Designing an antibody Fv against a GIY-YIG nuclease family protein

The surface this Fv covers is a patch of beta strands, together with a neighbouring helix and nearby loops, on a GIY-YIG nuclease family protein from Rhodanobacteraceae. Every structure and binding outcome here is a computed prediction, not a measurement.

Target sequence: MDRARRKALIQAYKLAFPPMGIYAIRNLRSGRVLIEQSANTTGALNRQRTQLRLGLHRIRDLQRDWRELGEDAFAFEVLQAQEPRAEPTFDYTAEREALLQSWRERIPPGSKDSYL

Starting Fv: VH: EVQLVESGPALVKPTQTLTLTCSFSGFSLSTSGVYVSWIRQPPGKALEWLALISVGSSSDYITYSSSLKTRLTISKDTSKSQVVLTMTNMDPVDTATYYCARGRGGNVVLNYALDLWGRGTLVTVSS VL: QPVLTQPPSASGTPGQRVTISCSGSSSDIGPDSVSWYQQVPGTAPKLLIYGATKRPSGVPDRFSGSKSATSASLAISGLQSEDEADYYCAAGDVLSPRRTVFGGGTKLTVL

In silico complex, binder last:
Amino acid sequence: MDRARRKALIQAYKLAFPPMGIYAIRNLRSGRVLIEQSANTTGALNRQRTQLRLGLHRIRDLQRDWRELGEDAFAFEVLQAQEPRAEPTFDYTAEREALLQSWRERIPPGSKDSYL
Amino acid sequence: EVQLVESGPALVKPTQTLTLTCSFSGFSLSTSGVYVSWIRQPPGKALEWLALISVGSSSDYITYSSSLKTRLTISKDTSKSQVVLTMTNMDPVDTATYYCARGRGGNVVLNYALDLWGRGTLVTVSS
Amino acid sequence: QPVLTQPPSASGTPGQRVTISCSGSSSDIGPDSVSWYQQVPGTAPKLLIYGATKRPSGVPDRFSGSKSATSASLAISGLQSEDEADYYCAAGDVLSPRRTVFGGGTKLTVL
């Protein structure tokens, strides 16, 4: 990796952590996915993982697949991160809700590819 | 320096199985979120992605081109820093330069890209 | 089935600005995931742009990416003779975002 590329990747990592945005829990066997938004995607993914491990996840199909396939069959991902803005008044919540709506149009709740 | 190098036969006869090896160095295999892909390019034509495998994870994540999946097998040997692609039933239309490439996006999936490519190896399929 | 459409060719003279479009089918993960690659004849592709708009270190800032709701574009300002190459856009699949779908490529000629 050249020096300039390494520096750019380190900067992107620092700006994204903890990223606000859209996260996903993906069934690696079927491709079926849960997509949600959070102002703290790292914390949200940890809470989702904990609920699945405890058998207490509210989404019945996801909890069932987790039990049948095991934890190793699932990926916990930051799907899309919001870019930081210099303006302190930028409405990150509105942007994140619009991003979530866009994802739900592509993978509609109730469809075979969504856990929602 | 970070490198990927493809190796394999330059000439394959129709119906034979092609085996290609991607040898890589200079990046950690213990880091999650790193993938190796195979891409081919017939002479004068566009790039075509074939398959990927995760190389920085204890679990294998493997995906194949949907049109070629019955002919492709990808595997890794992390102790040798190698990824192997096998493609069965070769035909003259499979003549192409074959590349391996590193894929990553840090901790954000939509930033995923093929950020480092090997020089490629030409495979000619001819009787 | 995802398809990324690029114009087959583009041209410009040194110093000018050229844009290359990339538009996708409804099954891609959208223009936010687009990456751009330069391939000089006889060489391997090189990453120019990732995440639709981000430039890796070492890529000159005269290369830039932009996006709209349905498409992405690569812009090359201050065109130079060494920019003569093939340019590919690529994006992931909605359900397999690390699967890479390439566009058909655009041959850029510098007049």

Numbering runs sequentially along each chain. Binder residues are labelled heavy or light, and "the template" is the best design so far, from which each mutant is made.

At the start, heavy CDR3 lies along the target from Glu77 to Ala81 and reaches Trp103 on its helix. Light CDR3 meets target Arg26, Glu77, Ile107 and Asp113.

1. The mutant with heavy Arg104 to Asn, Asn107 to Thr and Leu110 to Ala is predicted to bind about as well as the template, which stays. Heavy 104 has no stable contact before or after, and heavy 107 only grazes target Val78 either way. Heavy Ala110 keeps the backbone hydrogen bond to target Leu79 and the contact with Gln80, but gives up leucine's packing against Leu79 and Trp103. The pose shifts and light Val94 gains a backbone hydrogen bond to target Arg26, which may offset the loss.

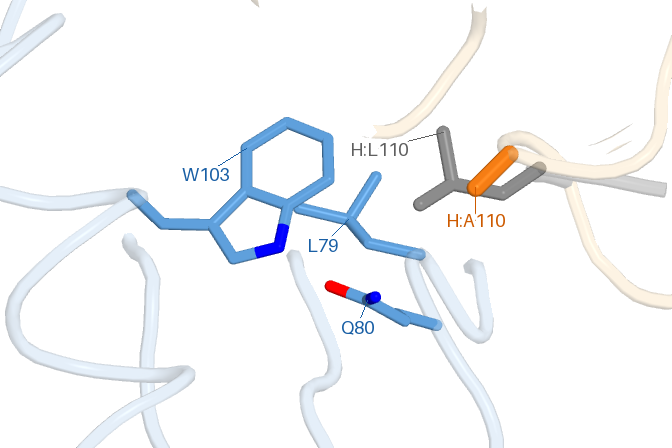
Heavy Leu110 to Ala beside target Leu79, Gln80 and Trp103, with the old side chain gray, the new one orange and target residues blue. Only one of the repeated predictions is pictured each time, with dashes for its possible hydrogen bonds; some don't hold up in repeat predictions, and the text doesn't count them.

2. Heavy Arg104 to Asp, light Tyr50 to Val and light Leu95 to Tyr together make predicted binding far worse. The mutant cannot be placed reliably on the target. Of the replaced residues, only light Leu95 holds stable contacts, lying against target Ile107 and Asp113 with a backbone hydrogen bond to Arg26. Tyrosine may be too bulky there, but the other substitutions could also be responsible.

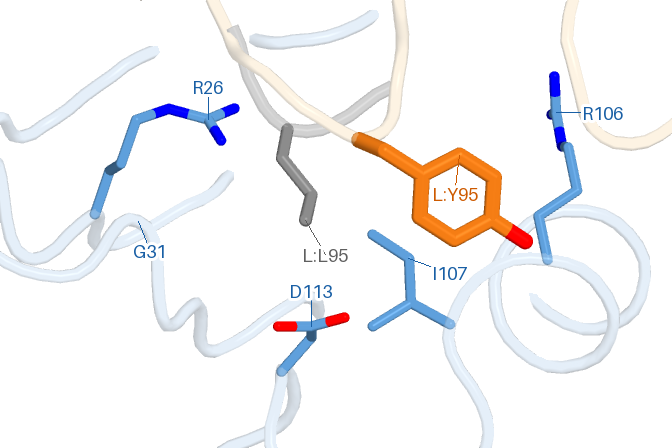
Light Leu95 to Tyr, laid onto the template's pose, near target Arg26, Ile107 and Asp113.

3. The binder is altered by heavy Leu110 to Lys, and its modelled grip is greatly loosened. The leucine nestles against target Leu79, Gln80 and Trp103, whereas the lysine mutant finds no convincing pose. The likely cost is burying a charge in a largely nonpolar spot, perhaps compounded by nearby target Arg106.

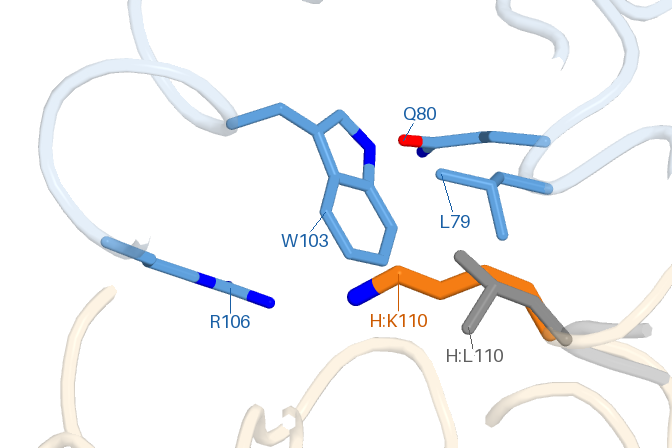
Heavy Leu110 to Lys with target Leu79, Gln80, Trp103 and Arg106.

4. With heavy Ser59 to Asn, light Leu95 to Met and light Pro97 to Phe, computed affinity is lower than the template's. Heavy 59 goes from brushing target Asp72 to touching Leu28 and hydrogen bonding to the Phe74 backbone. Light Phe97 keeps proline's contact with target Arg26 and adds Leu79 and Trp103, while light Met95 retains target Arg26 and Asp113 but loses Ile107. The pose shifts, so the added contacts may come at the expense of overall fit.

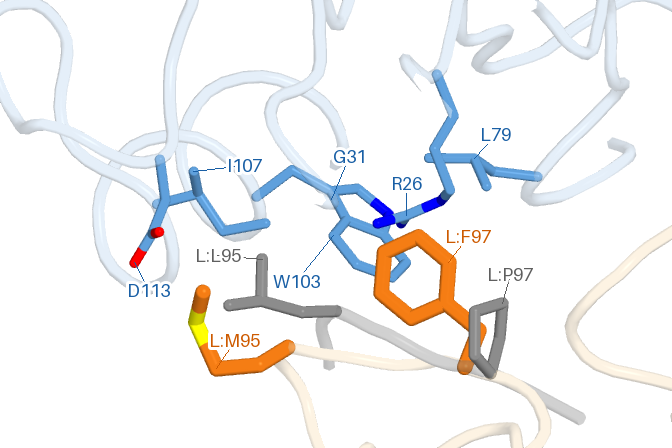
Light Leu95 to Met and Pro97 to Phe among target Arg26, Leu79, Trp103, Ile107 and Asp113.

5. The heavy Leu110 to Val mutant is expected to bind more avidly, and it becomes the template. Valine stops packing against target Leu79 but preserves the backbone hydrogen bond to it, along with the Gln80 and Trp103 contacts. Since no contact is gained, the explanation may be conformational: beta-branched residues favor the extended backbone that pairs with a strand.

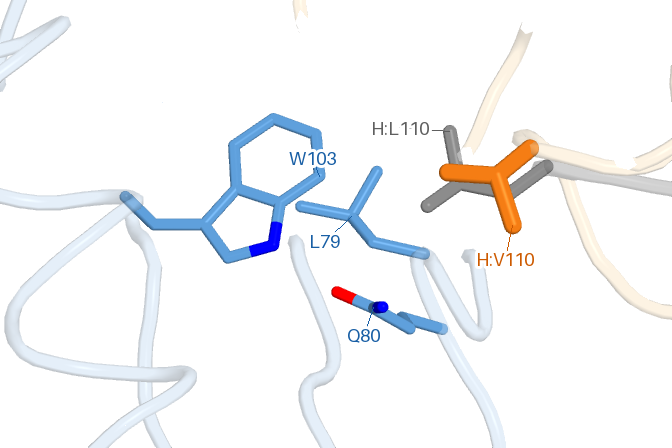
Heavy Leu110 to Val beside target Leu79, Gln80 and Trp103.

6. Heavy Val109 to Phe makes the Fv bind far worse in the prediction. The valine rests against target Glu77 and Leu79 while its backbone pairs with Val78, and with phenylalanine no dependable pose emerges. Backbone pairing holds the chains close, so there is probably too little room for a ring.

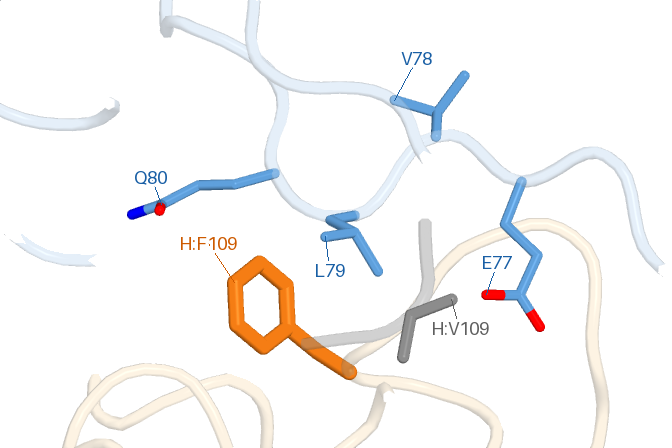
Heavy Val109 to Phe, laid onto the template's pose, along target Glu77 to Gln80.

7. The binder takes heavy Tyr61 to Asn, light Gly30 to Ile and light Arg98 to Tyr. Its predicted grip tightens, and all three substitutions enter the template. Light 30, which as glycine only skims target Arg106, now puts a hydrophobic side chain against Trp103. Heavy 61 mostly lets go of target Leu28, and light 98 loses its salt bridge to target Glu77 with no stable replacement. Elsewhere, new backbone hydrogen bonds join heavy Val109 to target Leu79 and light Ala69 to target Arg106. Covering the tryptophan plausibly helps, but no substitution is tested alone.

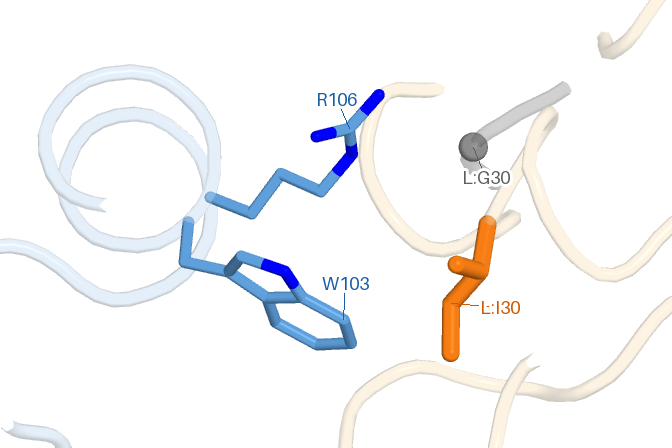
Light Gly30 to Ile with target Trp103 and Arg106.

8. For light Pro97 to Asp, modelled affinity is far below the template's. Proline sits against target Arg26, and although aspartate could in principle pair with that arginine, the mutant has no trustworthy pose. Proline's rigidity may be shaping the loop, and target Glu77 may repel the new carboxylate.

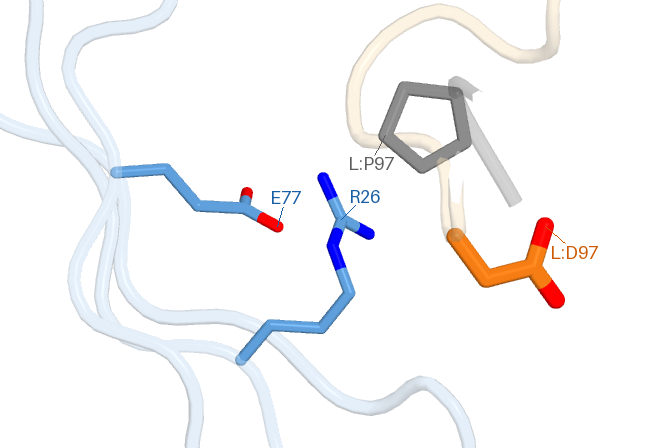
Light Pro97 to Asp, laid onto the template's pose, near target Arg26 and Glu77.

9. The heavy Val110 to Ile mutant is predicted to bind about as well as the template, so valine stays. Both residues form the backbone hydrogen bond with target Leu79 and touch Gln80 and Trp103, although light Val94 loses its packing against target Arg106 in the mutant. The tie fits the idea that a beta-branched hydrophobic residue suits heavy 110.

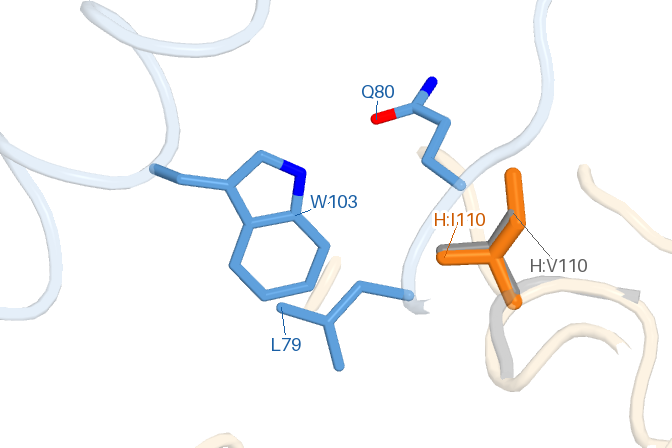
Heavy Val110 to Ile beside target Leu79, Gln80 and Trp103.

10. Combining heavy Val110 to Ile, light Leu95 to Ile and light Tyr98 to Trp makes computed binding worse. Heavy Ile110 adds packing against target Leu79, light Ile95 keeps leucine's contacts with target Arg26 and Asp113, and light Trp98 reaches target Glu77 where tyrosine has no stable partner. Target Arg106 gains a salt bridge with light Asp32 but loses its hydrogen bond to light Ala69. These contacts do not readily explain the decline. Because heavy Ile110 alone is neutral, the light substitutions or the combination are the likelier cause.

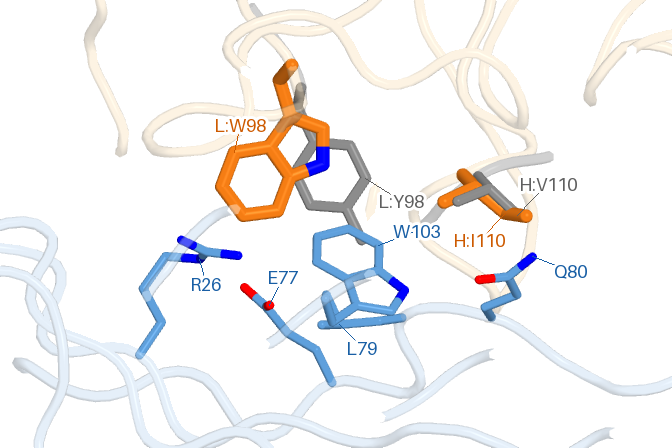
Heavy Val110 to Ile and light Tyr98 to Trp with target Arg26, Glu77, Leu79, Gln80 and Trp103.

11. Heavy Val109 to Tyr alters the binder so that its expected grip loosens sharply. In this template the valine pairs with the backbone of target Val78 and Leu79 and packs against Glu77 and Leu79. The tyrosine mutant has no reliable placement, echoing phenylalanine and again suggesting a space too tight for an aromatic ring.

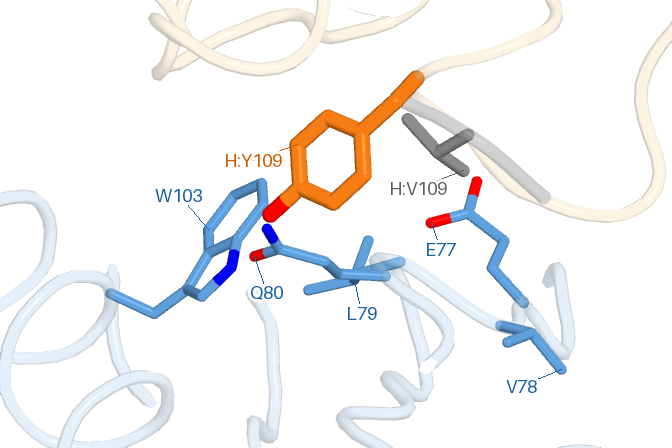
Heavy Val109 to Tyr, laid onto the template's pose, with target Glu77 to Gln80 and Trp103.

12. With heavy Asn61 to Val, heavy Val110 to Tyr and light Lys54 to Arg, predicted affinity is far lower than the template's. The Fv adopts a different pose, in which heavy 61 goes from a glancing contact with target Leu28 to packing against it. Heavy 110 loses its hold on target Leu79, Gln80 and Trp103, and light 54 loses its salt bridge to target Glu83. A bulky tyrosine disrupting the strand pairing is a reasonable guess, though it is not isolated here.

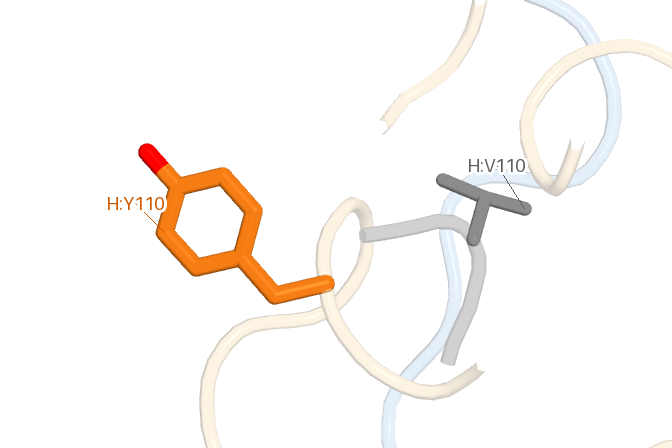
Heavy Val110 to Tyr, with the template laid onto the mutant's pose.

13. The mutant with heavy Asn61 to Arg, light Pro31 to Leu and light Asp32 to Val is expected to bind far less avidly than the template. Heavy 61, previously just brushing target Leu28, forms a salt bridge with Glu77 but approaches the like-charged Arg26. Light 31 leaves target Arg106, and light 32 trades its hydrogen bond and packing at target Gln80 for contact with Trp103. The pose shifts, light Ile30 comes off that tryptophan, and the backbone hydrogen bonds gained in mutant 7 disappear. The new contacts apparently cannot repay these losses.

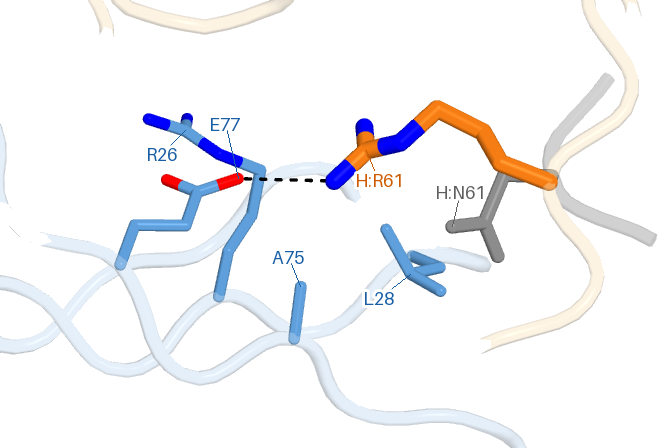
Heavy Asn61 to Arg among target Arg26, Leu28, Ala75 and Glu77.

14. Light Ser27 to Asp makes modelled binding far worse. The serine only grazes target Arg106, so an acid might seem a natural partner, yet the mutant yields no credible pose. The contacts do not explain this result.

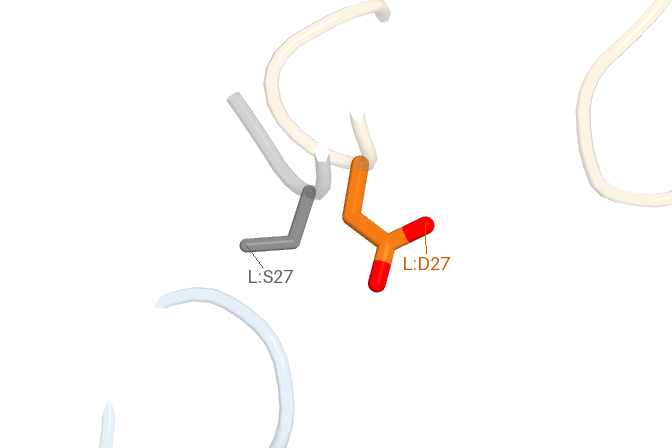
Close-up of light Ser27 to Asp.

The best design is mutant 7, which carries heavy Tyr61 to Asn and Leu110 to Val, plus light Gly30 to Ile and Arg98 to Tyr. It is predicted to bind far better than the starting Fv, with moderate confidence in the modelled interface.

Final Fv: VH: EVQLVESGPALVKPTQTLTLTCSFSGFSLSTSGVYVSWIRQPPGKALEWLALISVGSSSDNITYSSSLKTRLTISKDTSKSQVVLTMTNMDPVDTATYYCARGRGGNVVVNYALDLWGRGTLVTVSS VL: QPVLTQPPSASGTPGQRVTISCSGSSSDIIPDSVSWYQQVPGTAPKLLIYGATKRPSGVPDRFSGSKSATSASLAISGLQSEDEADYYCAAGDVLSPYRTVFGGGTKLTVL

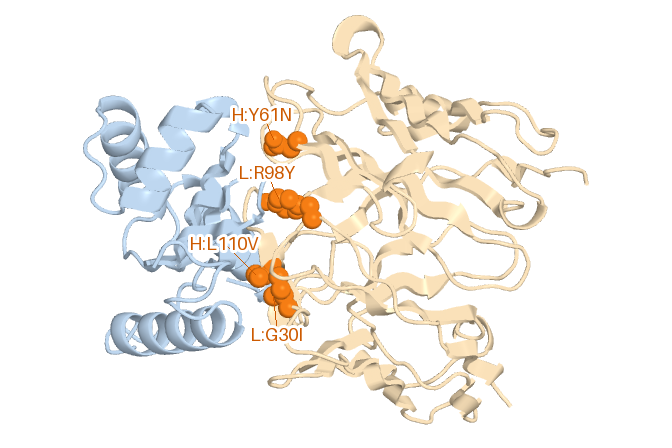
The final complex, with the target pale blue, the binder pale orange and side chains that differ from the start as orange spheres.

The predictions favor a binder whose heavy 108 to 110 lie along the target strand from Glu77 to Ala81, pairing with its backbone. Heavy 109 does best as a compact valine, and heavy 110 as valine or isoleucine against target Gln80 and Trp103. Light Pro97 is favored beside target Arg26. The preferred design also has hydrophobic light Ile30 on target Trp103, light Pro31 on target Arg106, light Leu95 by target Asp113, and polar links from light Asp32 to target Gln80 and light Lys54 to target Glu83, though these positions are only tested in combinations.

The predictions argue against aromatics at heavy 109, lysine and probably tyrosine at heavy 110, and aspartate at light 27 or 97. They also suggest that an added contact or salt bridge is a poor trade if it disturbs the strand pairing.